Scientist: How does a nanobody grip a site made mostly of loops, where greasy side chains sit beside exposed backbone and a few acidic groups? The target is a nuclear transport factor 2 family protein from Streptomyces.

Target: MKPTHEDTVEIARVLALWGHIMDDRELGRLGEVLTEDAEWDGSVFGFEPVVGLESIASVLGADGHASAHHTTNIVVSEGPGDEARVRSKALGVVDGGTVVSVAYADDLRRTADGWRISKRVIQVK

Starting nanobody: QVQLQESGGGLVQAGSSLRLACAATGSIEGFLFMGWYRQAPGKQRGMVAIISIIGHKKYADSVKGRFTISRDNAKNTVYLQMNSLKPEDTATYYCHAAEGVPREDSDSEYDYWGQGTQVTVSS

In silico complex, binder last:
Amino acid sequence: MKPTHEDTVEIARVLALWGHIMDDRELGRLGEVLTEDAEWDGSVFGFEPVVGLESIASVLGADGHASAHHTTNIVVSEGPGDEARVRSKALGVVDGGTVVSVAYADDLRRTADGWRISKRVIQVK
Amino acid sequence: QVQLQESGGGLVQAGSSLRLACAATGSIEGFLFMGWYRQAPGKQRGMVAIISIIGHKKYADSVKGRFTISRDNAKNTVYLQMNSLKPEDTATYYCHAAEGVPREDSDSEYDYWGQGTQVTVSS
């Protein structure tokens, strides 16, 4: 689907909310930014790909993660069906003050409750 | 040039603890992964524990619950806390670091190894 300007603003809000949820450790709120069937692929950091909101919450809650997530460079484009494709970058602050730069290759789905991430692939660049 | 320096090995009694450390220098982009492998005489080198730059950890089943890996990214240093040591933990322990994202089919052009430190656990 081709996102409107309003869709683009809401998608940017969802990506920013991800960072707040992660940094504040509010993993019970992941349903506000992920679909129930979401796919999350952190294999660049050694994670197995996971599917499903509860599985993703379990993985993110049980293991190491950055202490700060800053989403930037958001580009929203047309995706198949009810989805949009989104590219973004994130700066993560990790233990000892080290900064890790990643890229996100995302699919977002328009749901009755708003936009949600249906797939996130983490890339290191 | 990347250089890895292990320390903390030794001879201890079963049930004792040791802490290994490995300091790394010479990386341009930092290490996505650091870890520990071990090799007993007549055996193949095997993974003990690995840790990513963001803190995700993996352990061999034989050490899970007894060993803890950690890293200090500012010092490019990885640690292995080894508790409840058993005679079967006796091996040469090698520090490992990967500078870039290893490809599935790529053999170690960005993998670096220390010279090893001996850990001997007597019964």
């Amino acid at each position: 689907m081709k996102p409107t300007h309003e869709d683009t603003v809401e998608i940017a809000r969802v990506l920013a909310l991800w960072g707040h949820i992660m940094d504040d450790r509010e993993l019970g709120r992941l349903g506000e930014v992920l679909t129930e069937d979401a796919e999350w692929d952190g294999s660049v950091f050694g994670f197995e790909p996971v599917v499903g909101l509860e599985s993703i919450a379990s993985v993110l809650g049980a293991d190491g993660h950055a202490s700060a997530h800053h989403t930037t460079n958001i580009v929203v484009s047309e995706g198949p069906g009810d989805e949009a494709r989104v590219r973004s970058k994130a700066l993560g602050v990790v233990d000892g003050g080290t900064v890790v730069s990643v890229a996100y290759a995302d699919d977002l789905r328009r749901t009755a409750d708003g936009w949600r991430i249906s797939k996130r692939v983490i890339q290191v660049k | 040039q990347v250089q890895l320096q292990e320390s903390g090995g030794g001879l201890v009694q079963a049930g004792s603890s040791l802490r290994l450390a490995c300091a790394a220098t010479g990386s341009i982009e930092g290490f996505l992964f650091m870890g520990w492998y071990r090799q007993a005489p007549g055996k193949q080198r095997g993974m003990v524990a690995i840790i990513s730059i963001i803190g995700h950890k993996k352990y061999a089943d034989s050490v899970k619950g007894r060993f803890t890996i950690s890293r200090d990214n500012a010092k490019n240093t990885v640690y292995l806390q080894m508790n409840s040591l058993k005679p079967e933990d006796t091996a040469t322990y090698y520090c490992h670091a990967a500078e870039g994202v290893p490809r599935e089919d790529s053999d170690s052009e960005y993998d670096y190894w220390g010279q090893g430190t001996q850990v001997t656990v007597s019964s």

Colleague: It has to cover nonpolar surface without stranding polar groups. Every structure and outcome here is a computed prediction, not a laboratory measurement. Numbering is sequential along each chain, without an antibody scheme.

Initially, the binder's CDR1 and CDR2 loops gather around target Phe45, Gly46 and Phe47. CDR2 also reaches target His65, Val94 and Val100, while framework Asn73 meets target Thr98.

Scientist: Does p.Phe33Gly, in the binder's CDR1, hurt binding?

Colleague: Yes, it hurts predicted binding. Phe33 rests against target Phe45 and Gly46, whereas glycine makes no lasting contact, probably leaving that patch uncovered. The starting sequence remains the working design.

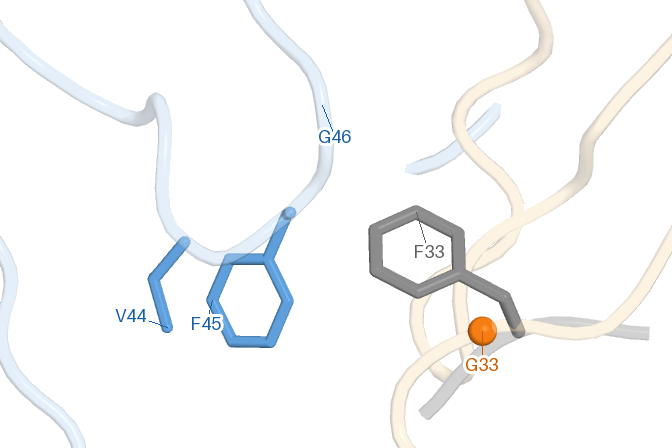
p.Phe33Gly beside target Val44, Phe45 and Gly46, with the old side chain gray, the new one orange and target residues blue. The close-ups each come from a single predicted structure, whose polar contacts are dashed; the text counts only contacts that most of the models share.

Scientist: Does p.Ser52Trp, in CDR2, favour binding or disfavour it?

Colleague: It favours predicted binding, and this mutant becomes the working design. Serine touches only target Phe45, while tryptophan covers Gly46 too. Binder Phe33 loses both those contacts and binder Ile53 loses Phe45, so the broad indole ring seems to take over this patch.

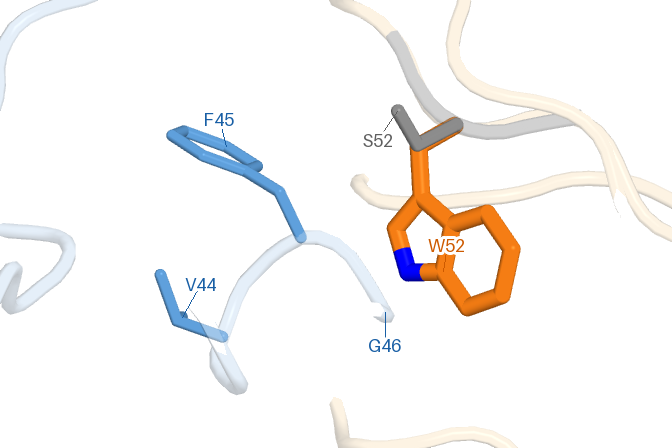
p.Ser52Trp beside target Val44, Phe45 and Gly46.

Scientist: What does p.Trp52Val do to the strength of the complex?

Colleague: It is predicted to weaken it greatly, so Trp52 stays. The mutant has no reliable placement on the target. Valine is hydrophobic, but probably too short to span target Phe45 and Gly46 as the indole does.

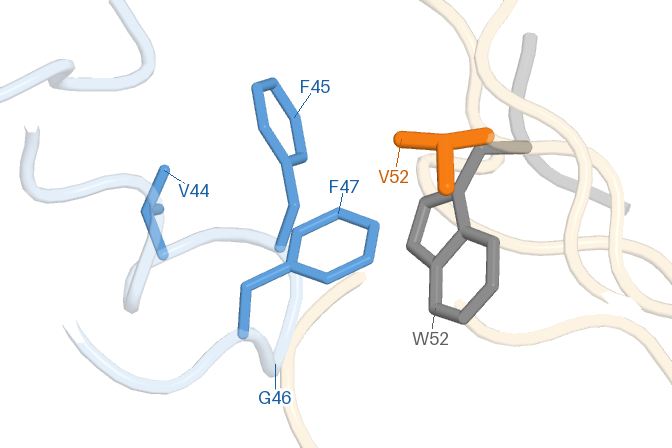
p.Trp52Val with target residues Val44 through Phe47.

Scientist: Does p.Ile54Pro, also in CDR2, hurt binding?

Colleague: Yes, predicted binding suffers badly. Ile54 nestles among target Phe45, Phe47, Gly64 and Val94, and with proline no convincing complex emerges. Proline may fill that space poorly or distort the loop by restricting its backbone.

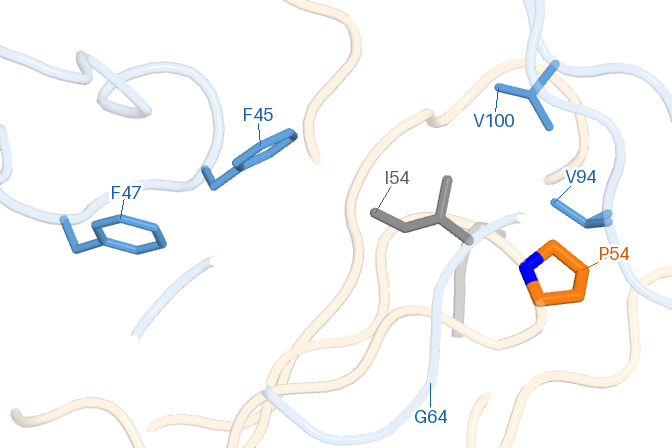
p.Ile54Pro among target Phe45, Phe47, Gly64 and Val94.

Scientist: Does p.Ile54Phe favour binding or disfavour it?

Colleague: It strongly disfavours modelled binding, again leaving the binder's position uncertain. Since both replacements fare poorly, I infer that this nonpolar niche suits isoleucine's branched shape, and greasiness alone is insufficient. Ile54 stays.

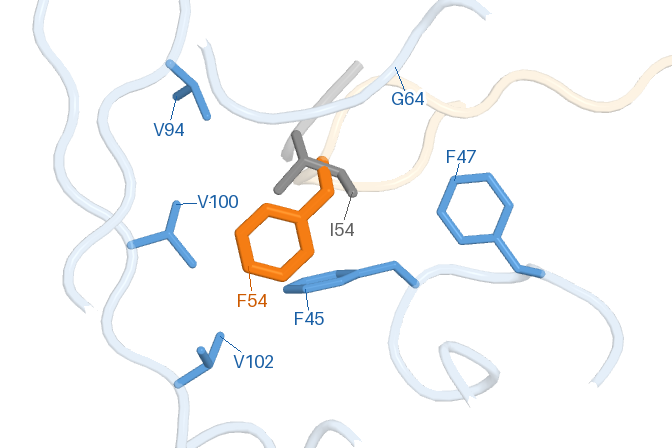
p.Ile54Phe laid onto the earlier design's pose, near target Phe45, Phe47, Gly64 and Val94.

Scientist: What do p.Lys57Ser in CDR2 and p.Val101Pro in CDR3 together do to the strength of the complex?

Colleague: They strengthen it in the prediction, and both enter the working design. Neither residue at position 57 holds a target contact. Val101 has none either, but Pro101 leans on target Val124, and binder Asn73 regains its contact with target Thr98. Proline may supply nonpolar surface while stiffening CDR3, though neither change can be credited alone.

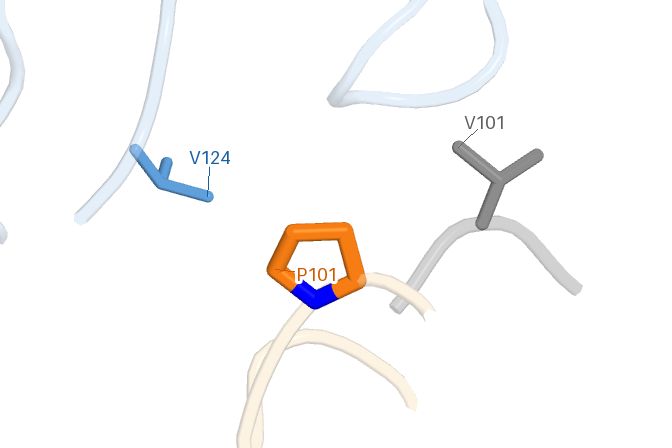
p.Val101Pro beside target Val124, with the old binder laid onto the new pose.

Scientist: Do p.Leu32Ile in CDR1 and p.His56Leu in CDR2 hurt binding?

Colleague: Yes, expected binding falls sharply, and neither is kept. Leu32 bridges target Phe45 and Val124, while His56 lies against target Gly46, Phe47 and Gly64. The mutant cannot be placed with confidence. Altered branching at 32, loss of the flat polar ring at 56, or both could be responsible.

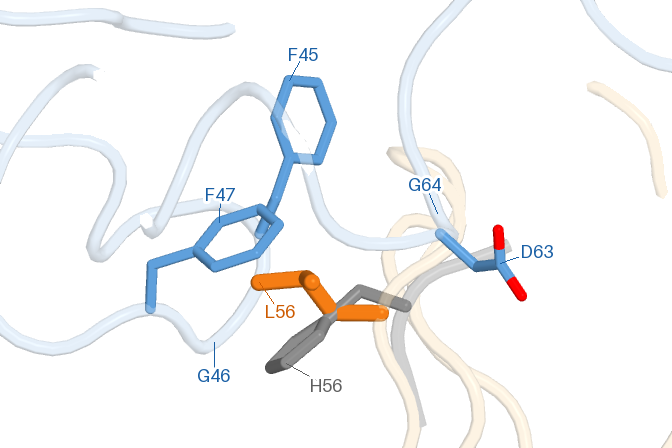
p.His56Leu laid onto the earlier design's pose, near target Gly46, Phe47 and Gly64.

Scientist: Does the reversion p.Trp52Ser favour binding or disfavour it now?

Colleague: It heavily disfavours predicted binding, so tryptophan remains. In the working design, Trp52 covers target Phe45 and Gly46 and also hydrogen-bonds to the backbone of target Val44. Serine keeps only Phe45. Binder Phe33 returns to Phe45 and Gly46, but apparently cannot replace a ring that offers both surface and a hydrogen-bond donor.

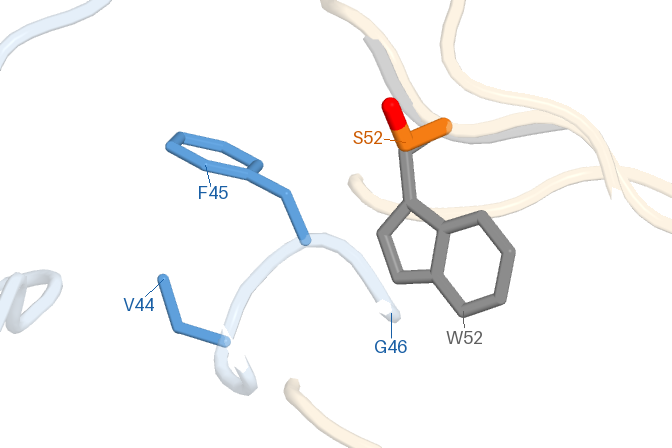
p.Trp52Ser beside target Val44, Phe45 and Gly46.

Scientist: What do p.Trp52His and p.His56Asn do to the strength of the complex?

Colleague: They are computed to weaken it markedly, and both are dropped. The original rings together line target Val44 through Phe47, plus Gly64, whereas the mutant finds no dependable arrangement. Both replacements can donate hydrogen bonds but are smaller, suggesting that reach and area matter, though their effects are not separable.

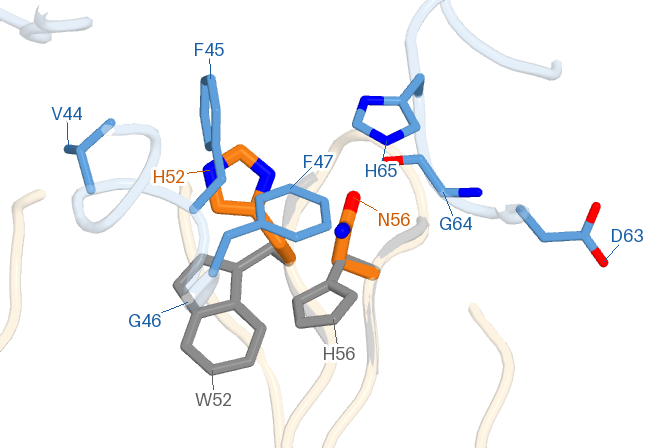
p.Trp52His and p.His56Asn laid onto the earlier design's pose, near target Val44 through Phe47 and Gly64.

Scientist: Do p.Ile53Gly and p.Lys58Gly, both in CDR2, hurt binding?

Colleague: Yes, severely, according to the prediction, so neither carries forward. Ile53 touches target Val100, and Lys58 forms a salt bridge with target Glu48 and a hydrogen bond to the backbone of target Gly46. No trustworthy bound structure appears for the mutant. The glycines remove both side chains and may also loosen the loop.

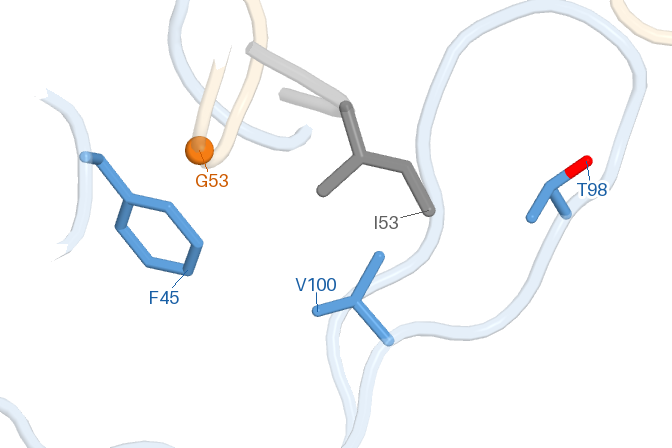
p.Ile53Gly laid onto the earlier design's pose, near target Phe45, Thr98 and Val100.

Scientist: Does p.Trp52Ser with p.Gly55Arg in CDR2 favour binding or disfavour it?

Colleague: The pair strongly disfavours computed binding and is discarded. Gly55 only grazes target Gly64, while arginine lies against target Asp95 and forms a salt bridge. However, Ser52 keeps only target Phe45, binder Ile54 loses target Phe47, and binder Pro101 loses target Val124. The new charge pair seems unable to compensate, even with binder Phe33 settling onto target Val44 through Gly46. Arginine's effect alone remains unknown.

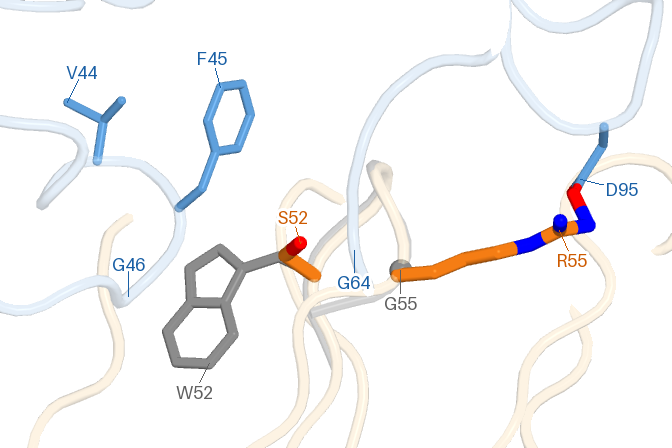
p.Trp52Ser and p.Gly55Arg with target Val44 through Gly46, Gly64 and Asp95.

Scientist: What do p.Ile53Met and p.Pro101Ser do to the strength of the complex?

Colleague: They greatly weaken the modelled complex, so the working design stands. Met53 keeps target Val100 and adds target Phe45, and binder Ile54 gains Val100 too, but Ser101 loses target Val124. Losing proline's contact or stiffness may outweigh those gains, although flexible methionine could carry its own cost.

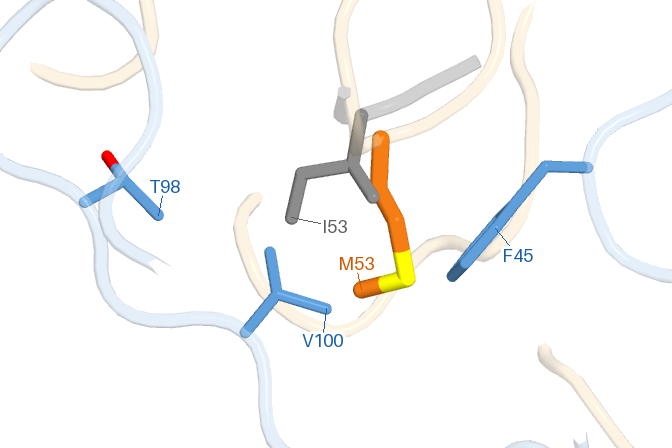
p.Ile53Met beside target Phe45, Thr98 and Val100.

Scientist: Does p.Pro101Trp hurt binding?

Colleague: Yes, predicted binding drops steeply, and Pro101 stays. Proline sits against target Val124, whereas the tryptophan mutant has no well-defined binding mode. The position may suit a compact, rigid residue better than a bulky one.

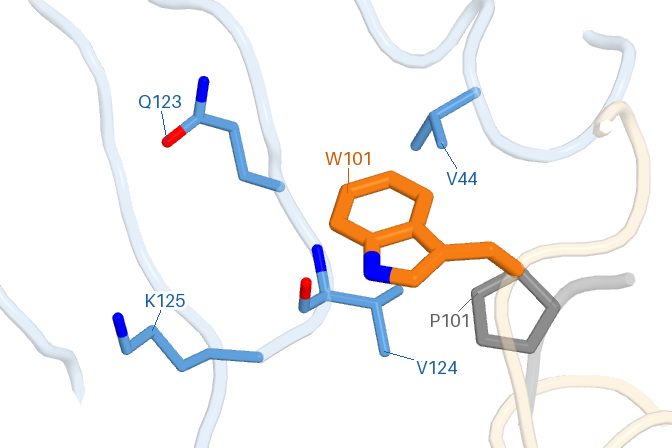
p.Pro101Trp near target Val44, Gln123, Val124 and Lys125.

Scientist: Does p.Leu32Asp favour binding or disfavour it?

Colleague: It disfavours expected binding by a wide margin, so leucine is retained. Aspartate gives up leucine's contacts with target Phe45 and Val124, and binder Pro101 loses Val124 as well. Stripping water from a carboxylate is costly, and this nonpolar patch probably offers little in return.

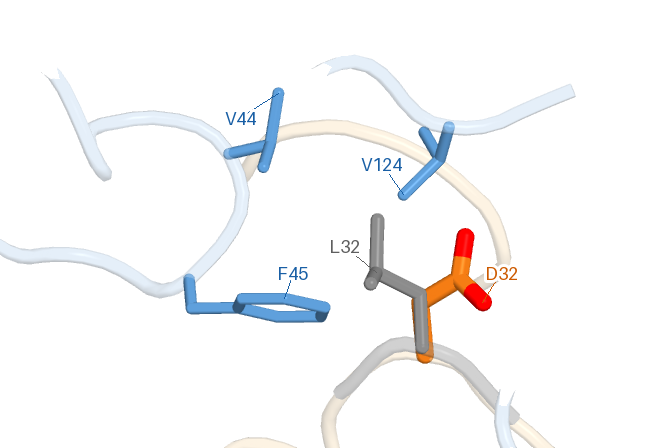
p.Leu32Asp near target Val44, Phe45 and Val124.

Scientist: What does p.Trp52Ser with p.Ser106Glu in CDR3 do to the strength of the complex?

Colleague: The predicted complex is much weaker, and neither change is kept. Position 106 has no stable target contact either way. Ser52 loses target Gly46 and the hydrogen bond to target Val44, and binder Asn73 leaves target Thr98. Binder Phe33 picks up target Val44 and Phe45, and binder Lys58 presses against Gly46. Losing tryptophan is the likely cause, since that change alone is similarly damaging.

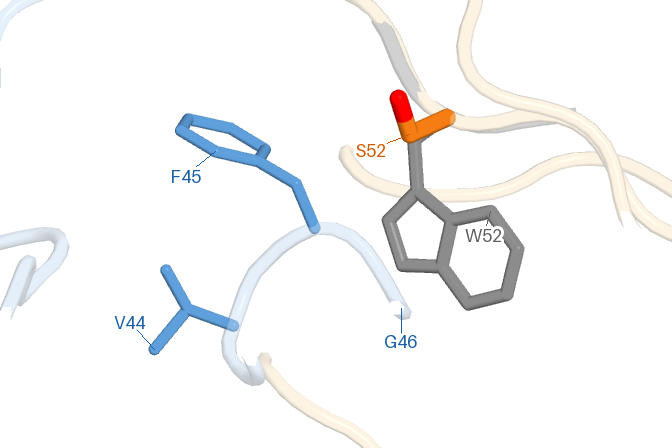
p.Trp52Ser in the double mutant, beside target Val44, Phe45 and Gly46.

Scientist: Which design comes out best overall?

Colleague: The one carrying p.Ser52Trp, p.Lys57Ser and p.Val101Pro. It is predicted to bind far better than the start, with a confidently modelled interface.

Final nanobody: QVQLQESGGGLVQAGSSLRLACAATGSIEGFLFMGWYRQAPGKQRGMVAIIWIIGHSKYADSVKGRFTISRDNAKNTVYLQMNSLKPEDTATYYCHAAEGPPREDSDSEYDYWGQGTQVTVSS

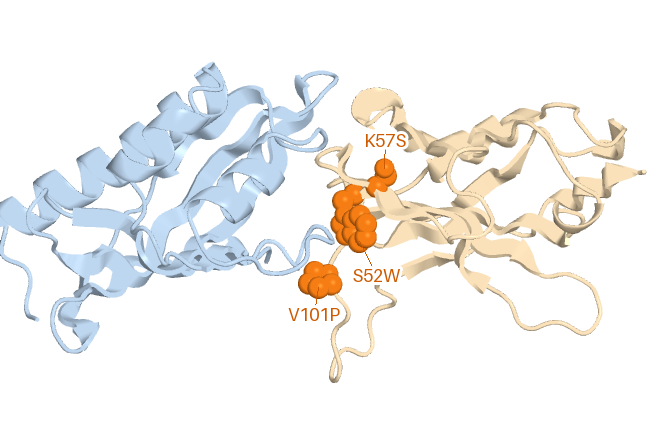
The whole final complex, with the target pale blue, the binder pale orange and side chains that differ from the start as orange spheres.

Scientist: So what does this target want from a binder?

Colleague: The predictions favour closely fitted nonpolar cover around target Phe45. The clearest preferences are tryptophan at binder position 52, offering a broad ring and a hydrogen bond to backbone, branched isoleucine at 54, and nonpolar leucine at 32. Compact proline at 101 appears to suit target Val124.

Binder Ile53 adds hydrophobic contact, His56 a flat ring and Lys58 a positive charge near target Glu48, though support for these comes only from paired changes. Framework Asn73 touches target Thr98, but its importance is untested.

The predictions argue against shrinking position 52, proline or phenylalanine at 54, negative charge at 32 and tryptophan at 101. In these mutants, extra contacts elsewhere, even a salt bridge, do not make up for disturbing that core.